Designing a minibinder for a mitochondrial translocase subunit

A tyrosine stands out on this target's surface, with a broad ring available for packing and a hydroxyl available for hydrogen bonding. It belongs to a mitochondrial import inner membrane translocase subunit from Naegleria, of which the sequence here may be one domain. The structures and binding effects that follow, however believable, are computed and not measured.

The target: MSQQEQMIQRQKAVEKNLEMTFRFDMIDVCFEKCMKGYFKAVELSGSDKECLLNCAKNYTQSFDIATEILTQRYKKELTGSAAK

The starting binder, a helical protein of 94 residues: MSKEELKEELKEKFKEYSKELPKKAAELLEKILEILIDYISSKDPDEESFDEVIKEMVKVYDNYVSDDDEDKRLLKNAIYKLGFLYLIFIEIEQ

The predicted pose of the binder on its target:
């Protein structure tokens, strides 16, 4: 009875870990891309802030698109692998 | 993402970045974490300027005295990466 509930809770935990890992990777990628003068300015410039936000927005959109593509491929593999 | 989830992610990143820092720098990074958690815990974090958070972080960084430029670089990068996670929350994930 509670085996199915345990399985759902484990899947939710895995999904949360994937989101956290994705976000941490995004931080590192966008920081290296946008923050050239890390020893120079004391203040974060408006262009640095815009670069970081645009990078985060694009990275999040790309992750959503990739997730949707992979989901559709898994659906095809489940039905297609039974073909033979 | 909730405020509680953001606090947990900031704490996890703080632990990761602190491993690479000298003890004095890690103590200052912890002050940065406390500043960010305070802003998140306020009733209206979205109405406070990100610029004000940056000013507080800069003050903490300016107090760090070291002869080692690599230690200063590591601390500055850690501070700004925590600030970036906060920025994503207030600008994108609300």
């Amino acid at each position: 009875m509670s085996q199915q509930e345990q399985m759902i809770q484990r899947q939710k935990a895995v999904e949360k870990n994937l989101e956290m890992t994705f976000r941490f990777d995004m931080i590192d990628v966008c920081f290296e891309k946008c923050m050239k003068g890390y020893f120079k300015a004391v203040e974060l410039s408006g262009s640095d802030k815009e670069c970081l936000l645009n990078c985060a927005k694009n990275y999040t959109q790309s992750f959503d698109i990739a997730t949707e593509i992979l989901t559709q491929r898994y659906k095809k593999e489940l039905t297609g692998s039974a073909a033979k | 993402m909730s405020k509680e989830e953001l606090k947990e992610e900031l704490k996890e990143k703080f632990k990761e970045y602190s491993k690479e820092l000298p003890k004095k720098a890690a103590e200052l990074l912890e002050k940065i974490l406390e500043i960010l958690i305070d802003y998140i815990s306020s009733k209206d974090p979205d109405e406070e300027s990100f610029d004000e958070v940056i000013k507080e972080m800069v003050k903490v960084y300016d107090n760090y005295v070291s002869d080692d430029d690599e230690d200063k670089r590591l601390l500055k990068n850690a501070i700004y990466k925590l600030g970036f996670l906060y920025l994503i929350f207030i600008e994108i994930e609300q």

Each trial edits the parent, meaning the best design so far. Edits always refer to the binder. At the outset, the model cannot place the binder on the target with any confidence.

Trial 1 introduces F50W+K76E+N77L, which is predicted to lower binding. The edits enlarge a ring in helix 3, and in helix 4 they reverse a charge and replace an amide with a hydrophobic group. Neither design has a reliable placement, so no contact explains the loss.

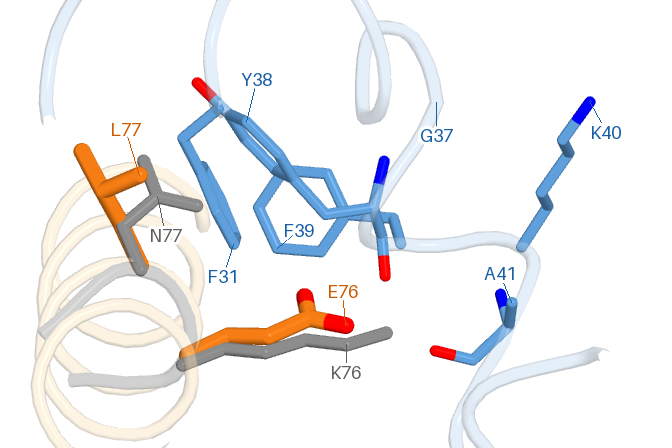
K76E and N77L near target Phe31, Tyr38 and Phe39, with old side chains gray, new ones orange and target residues blue. Dashes in these pictures mark polar contacts in a single prediction; some don't hold up in repeat predictions, and the text doesn't count them.

Trial 2 makes E91D, and for predicted binding it is harmful. This helix 4 side chain keeps its charge but loses one carbon of reach. Aspartate is also less suited to a helix, which may matter, though the binding mode remains unresolved.

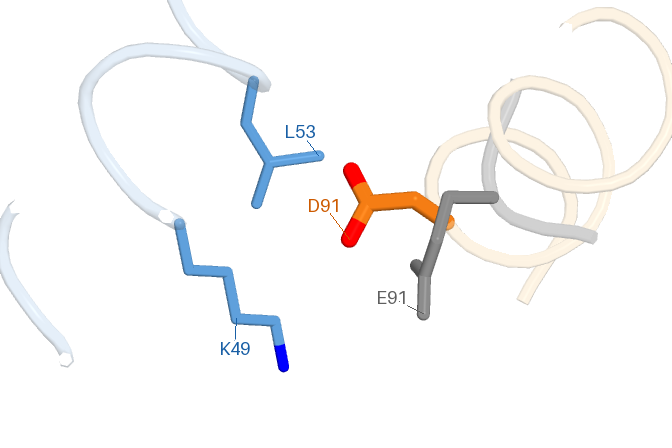
E91D with target Lys49 and Leu53.

Trial 3 tests E91L, and its computed effect on binding is unfavorable. Leucine suits a helix but carries no charge. Since shortening and neutralizing both hurt, glutamate's length and charge may each count, an inference without trustworthy contacts behind it.

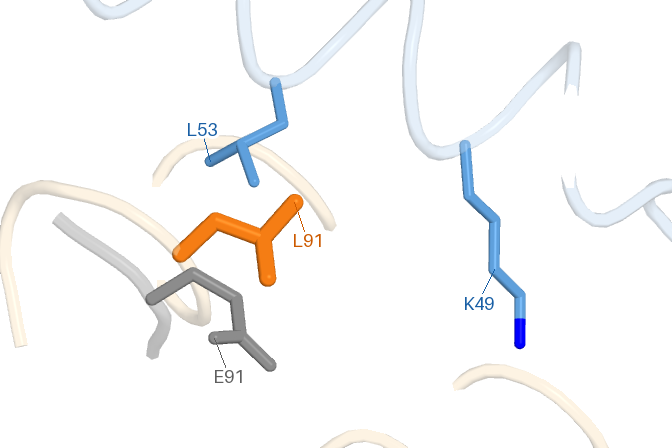
E91L with target Lys49 and Leu53.

In trial 4, the model says F84L weakens the interface. The position, also in helix 4, stays hydrophobic but gives up a flat ring for a smaller, branched group. Size or shape may be at issue, but the docking is too uncertain to tell.

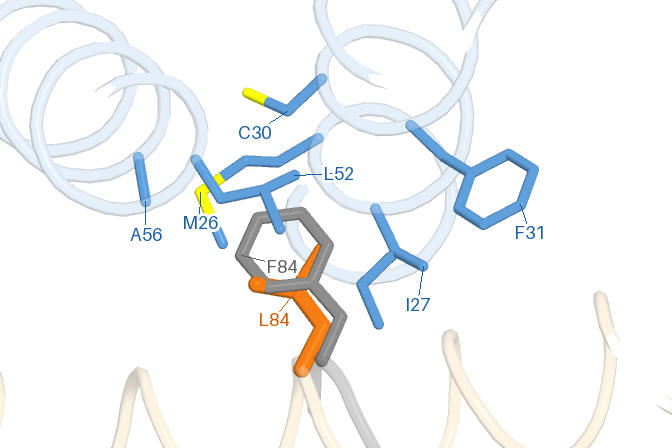
F84L with target Ile27, Cys30, Leu52 and Ala56.

Trial 5 brings R73K+E91K+E93N, and predicted affinity worsens. Helix 4 exchanges one basic residue for another and loses two acids, one of them to a positive charge. With no settled placement, the three effects cannot be separated.

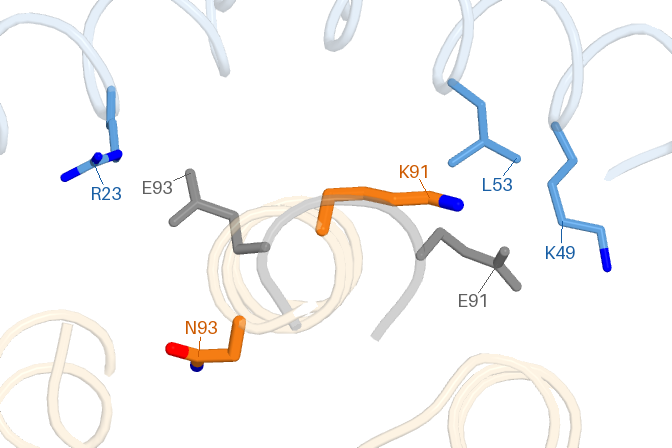
E91K and E93N with target Arg23, Lys49 and Leu53.

Trial 6 is F84R, which on this prediction would make binding weaker. Arginine is large, but flexible and charged, so bulk alone does not seem to replace phenylalanine. There are still no dependable contacts to compare.

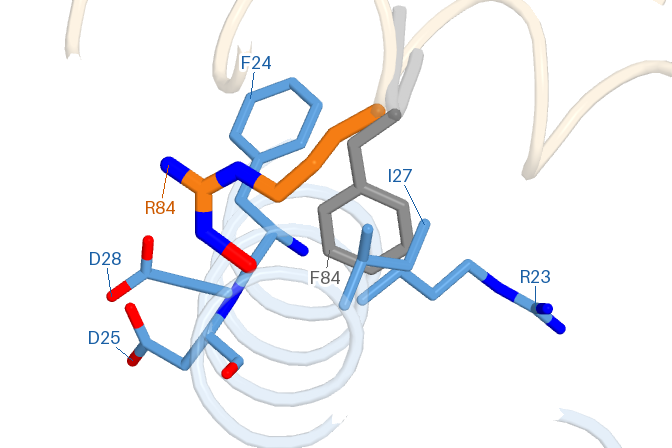
F84R with target Arg23, Phe24, Ile27 and Asp28, the old binder superimposed on the new pose.

Trial 7 introduces E12P+K13R+F84A, which is expected to lower binding. Proline can disrupt helix 1, the neighboring arginine preserves a charge, and alanine removes the ring at 84. Either the proline or the lost ring is a plausible cause, but the complex remains ill-defined.

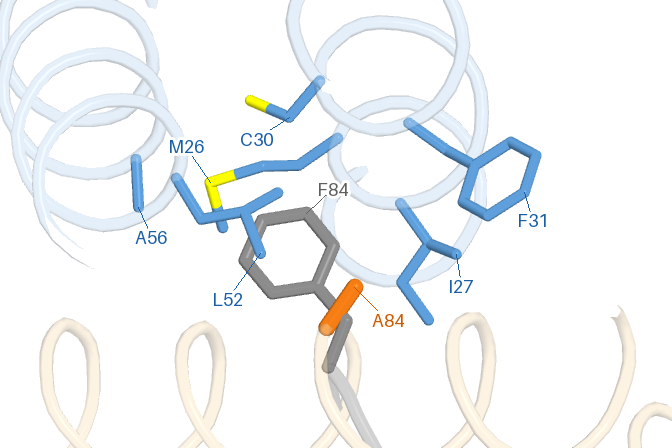
F84A with target Ile27, Cys30, Leu52 and Ala56.

Trial 8 makes L87Y, and the modelled effect on binding is harmful. A compact hydrophobic group in helix 4 becomes a longer ring with a polar tip. It may fit less well, although no reliable structure shows this.

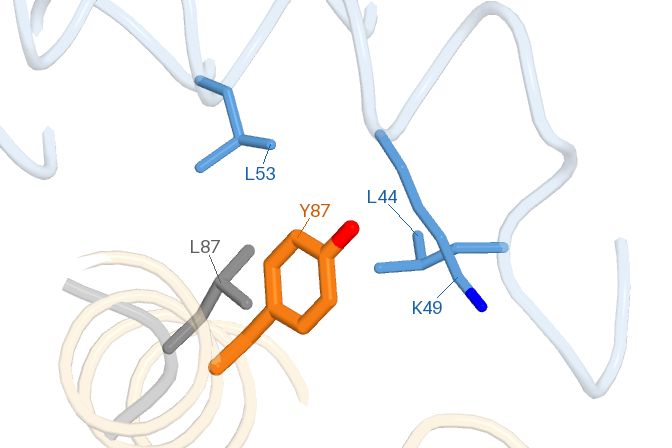
L87Y with target Leu44, Lys49 and Leu53.

Trial 9 tests E9W, and its predicted effect on binding is about nil. Trading an acid in helix 1 for a large aromatic leaves the binder without a clear placement, so this says little about the position. The starting design stays the parent.

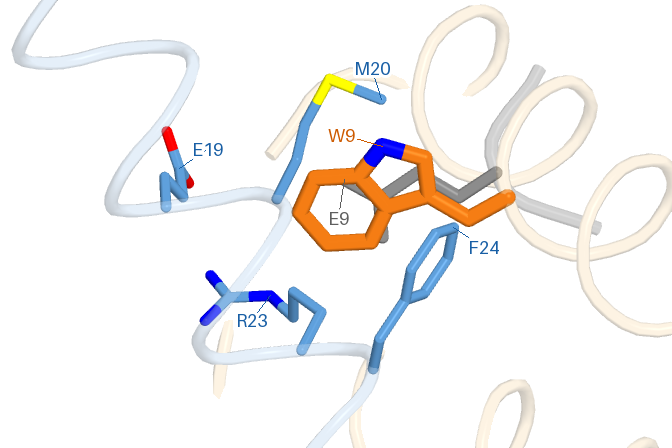
E9W with target Met20, Arg23 and Phe24.

In trial 10, the model says D69I leaves the interface about as strong as before. A hydrophobic side chain replaces an acid in helix 4 without settling the binder onto the target. The edit is not kept.

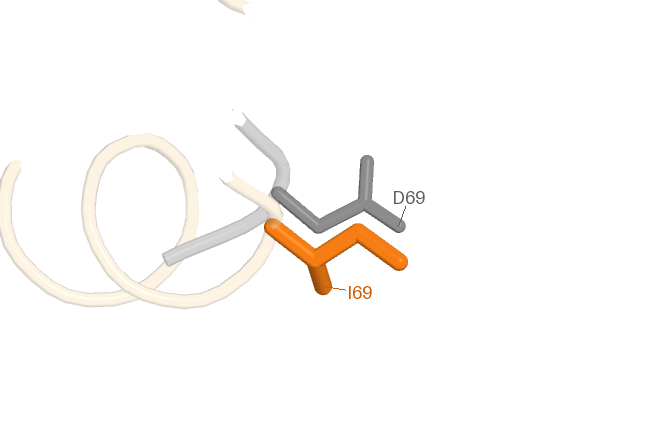
D69I, with no target residue near enough to draw.

Trial 11 brings V58F, and predicted affinity improves. The binder now takes a defined position on the target, yet the new ring in helix 3 only grazes target Val42. So small a contact hardly explains the gain, and the ring may instead help organize the binder's own helices. V58F enters the parent.

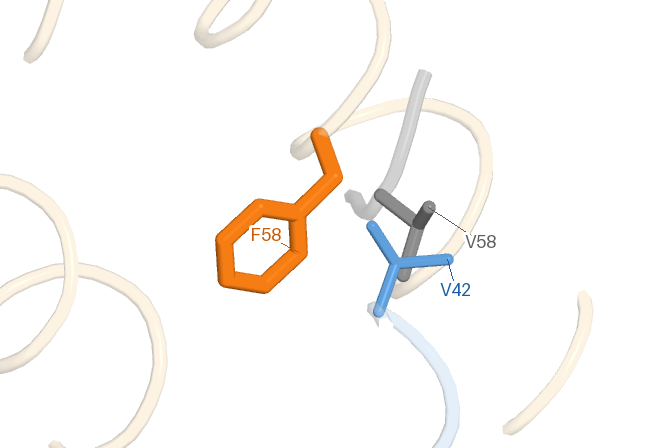
V58F with target Val42.

Trial 12 is M1L+D51E+E91V, which on this prediction would make binding much weaker. In the parent, binder Met1 lies against target Arg23, Asp51 in helix 3 forms a salt bridge with target Lys49, and Glu91 rests on target Leu53. After the edits, the defined placement is gone. Valine is short and poorly suited to a helix, and Glu91 has resisted replacement before, but the other edits may share the blame.

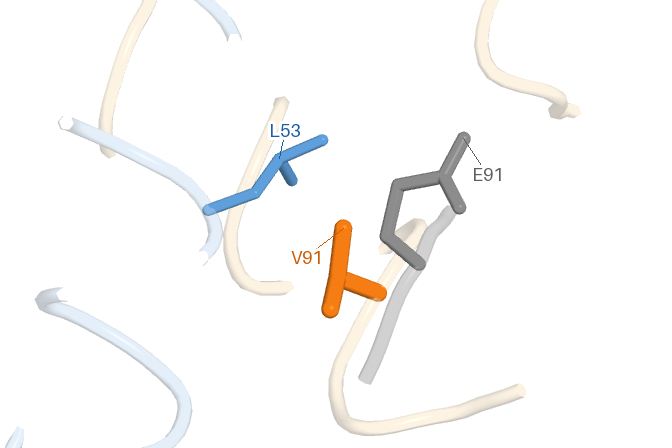
E91V with target Leu53.

Trial 13 introduces E9R+D51S+E93F, which is predicted to lower binding sharply. The parent's Glu9 and Glu93 both form salt bridges with target Arg23, and Glu9 also packs against target Met20 and Phe24. Binder Asp51 pairs with target Lys49. The edits remove all these acids, and the model can no longer place the binder. Lost charge pairing is a likely reason, perhaps compounded by putting an arginine where Glu9 faced Arg23.

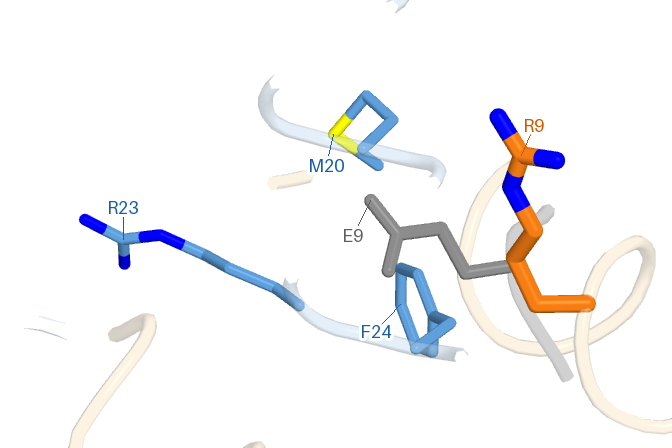
E9R with target Met20, Arg23 and Phe24.

Trial 14 makes F50K+R73M+I92V, and for predicted binding it is very harmful. In the parent, Phe50 covers target Leu44 and Lys49, Arg73 lies against target Tyr38 and Phe39, and Ile92 meets target Ala56 and Lys57. The variant has no reliable placement. A lysine at 50 could repel target Lys49, and valine at 92 offers less surface, but no single edit is isolated.

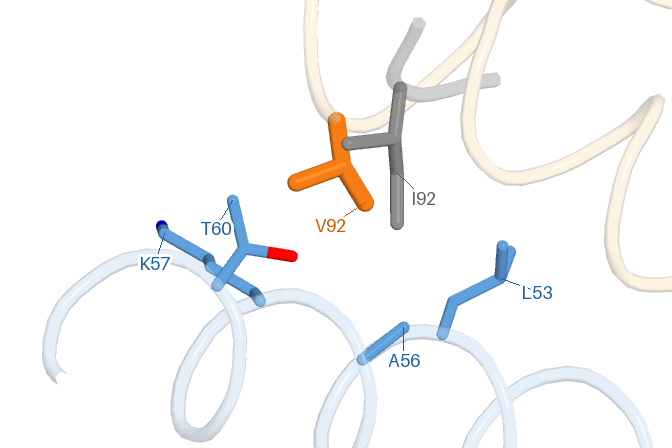
I92V with target Leu53, Ala56 and Lys57.

Trial 15 tests K13L, and its computed effect on binding is strongly favorable. Both the old lysine and the new leucine in helix 1 pack against target Phe24. Leucine presumably suits that ring better, offering a hydrophobic surface with no charge to accommodate. A close approach between like charges, binder Glu16 and target Asp28, also disappears. K13L joins the parent.

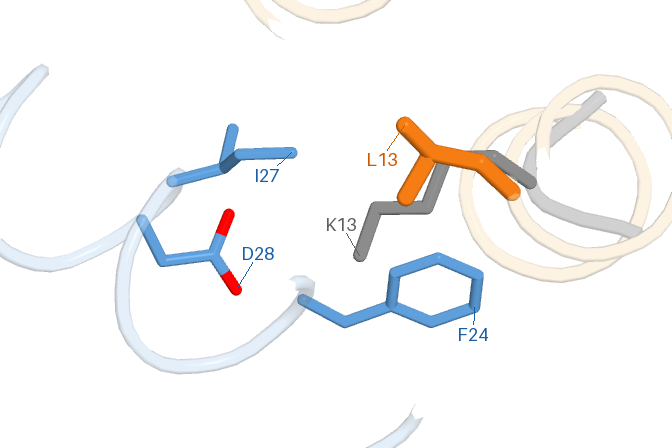
K13L with target Phe24, Ile27 and Asp28.

In trial 16, the model says Y80F leaves the strength of the interface roughly intact. Tyr80 in helix 4 packs against target Phe31, Tyr38 and Leu44, and hydrogen bonds to the backbone of target Ala41 and Val42. Phenylalanine loses those bonds and the Tyr38 contact, keeps Phe31 and Leu44, and adds packing against Val42. Elsewhere, binder Glu8 gains a salt bridge with target Lys16. The hydroxyl appears dispensable, or its loss is offset. The parent keeps tyrosine.

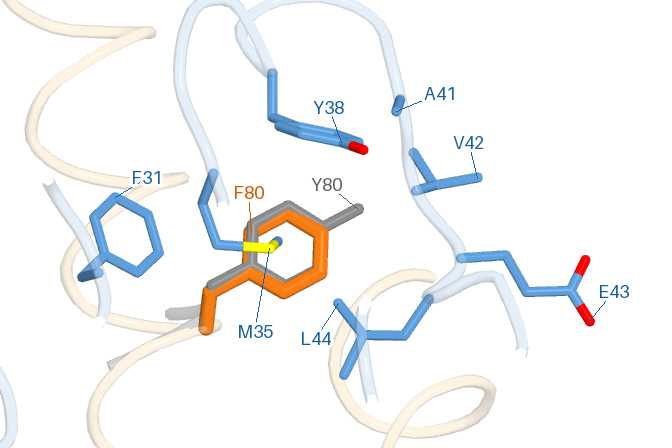
Y80F with target Phe31, Tyr38, Ala41, Val42 and Leu44.

Trial 17 brings L13S, and predicted affinity worsens greatly. Serine scarcely reaches target Phe24, and binder Glu9 and Glu12 lose their packing on that ring too. Binder Ile88 shifts from target Ile27 to Ala56. Taken with K13L, this suggests that removing the charge at 13 is not enough: the position needs hydrophobic bulk, which may also hold its neighbors against the target.

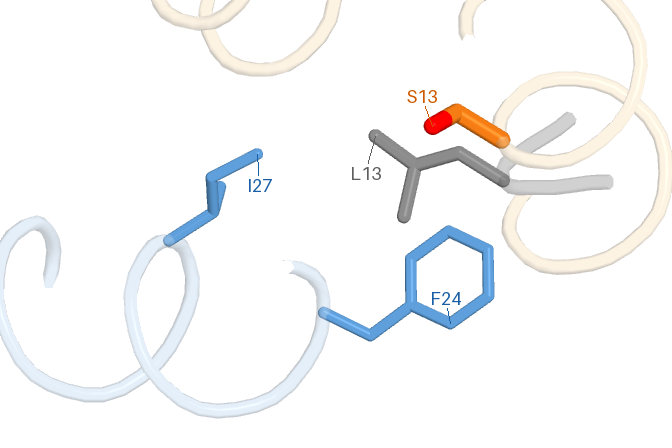
L13S with target Phe24 and Ile27.

Trial 18 is D46N+R73K+N77A, which on this prediction would make binding stronger. Binder position 46, in a loop, has no lasting target contact in either form. In this parent, Arg73 packs only against target Phe39, whereas Lys73 packs against both Tyr38 and Phe39 and makes a backbone hydrogen bond with Tyr38. Ala77 keeps the asparagine's contact with target Phe31 and adds Tyr38. Binder Lys72 now reaches Phe39, while Lys76 lies on Tyr38 and hydrogen bonds to its backbone.

The slimmer side chains may let helix 4 settle closer to these rings. Credit belongs to the set, however, especially as R73K was also part of a losing combination in trial 5. All three edits enter the parent.

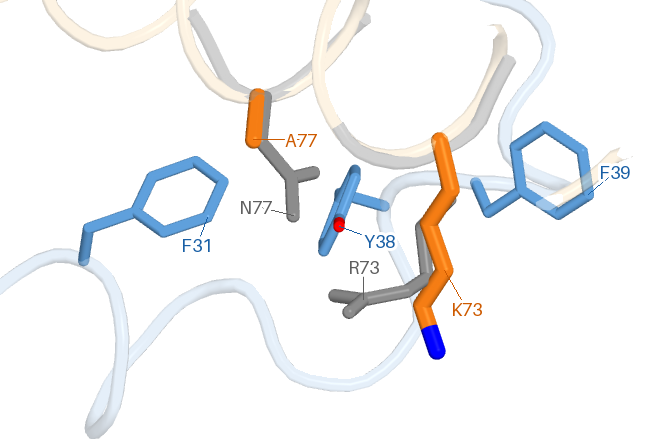
R73K and N77A with target Phe31, Tyr38 and Phe39.

Trial 19 introduces Y17K+D69E+G83A, which is expected to leave binding about unchanged. Tyr17 in helix 1 only brushes target Ile27 and Asp28, while Lys17 forms a salt bridge with Asp28. Position 69 touches target Phe39 with either acid, and position 83 has no persistent target contact before or after. Binder Met1 and Ile54 gain packing against target Arg23 and Leu44, respectively. The added contacts bring no clear benefit, perhaps because an exposed salt bridge competes with water. The parent stands.

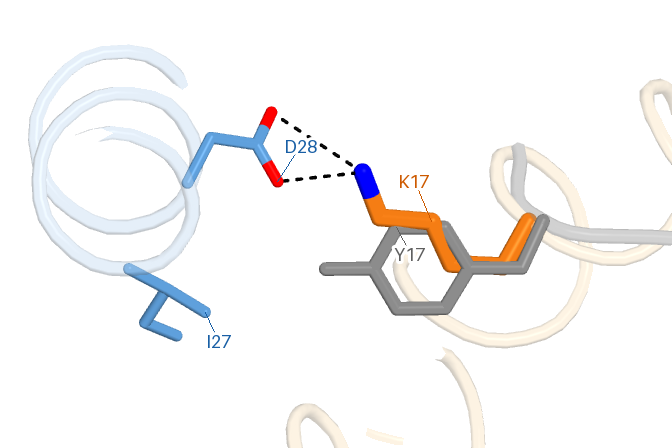
Y17K with target Ile27 and Asp28.

The best design is therefore the one from trial 18, carrying K13L+D46N+V58F+R73K+N77A. It has a confidently modelled interface and is predicted to bind far better than the start.

Its sequence: MSKEELKEELKELFKEYSKELPKKAAELLEKILEILIDYISSKDPNEESFDEVIKEMFKVYDNYVSDDDEDKKLLKAAIYKLGFLYLIFIEIEQ

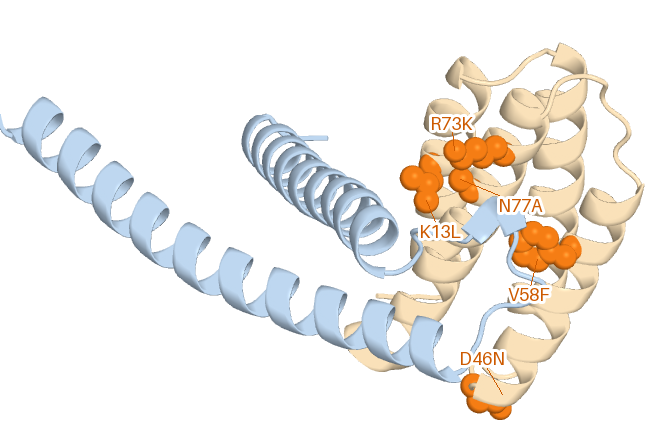
The whole final complex, with the target pale blue, the binder pale orange and side chains that differ from the start as orange spheres.

The predictions favor a binder that covers this target's hydrophobic surface with one helix and meets target Phe24 with another. In helix 1, position 13 wants a substantial hydrophobic side chain, with leucine clearly preferred to lysine or serine. In helix 4, Phe84 lies against target Ile27, Cys30, Leu52 and Ala56, and Leu87 against Leu53. Both are best retained, although their substitutions were tested only before the binder had a defined placement. Binder Leu85, Ile88 and Ile92 extend this hydrophobic face.

Around target Phe31, Tyr38 and Phe39, the models favor Lys73 and a small Ala77, introduced together with Asn46, beside Lys76 and an aromatic ring at 80, either tyrosine or phenylalanine. In helix 3, Phe50 covers target Leu44, and phenylalanine is preferred to valine at 58, probably for indirect reasons.

Charges are paired around this core: binder Glu9 and Glu93 with target Arg23, Glu47 and Asp51 with target Lys49, and Lys81 with target Asp28. The predictions argue against stripping several of those acids at once, replacing Glu91, giving up the ring at 84, putting tyrosine at 87, or leaving a small polar residue opposite target Phe24.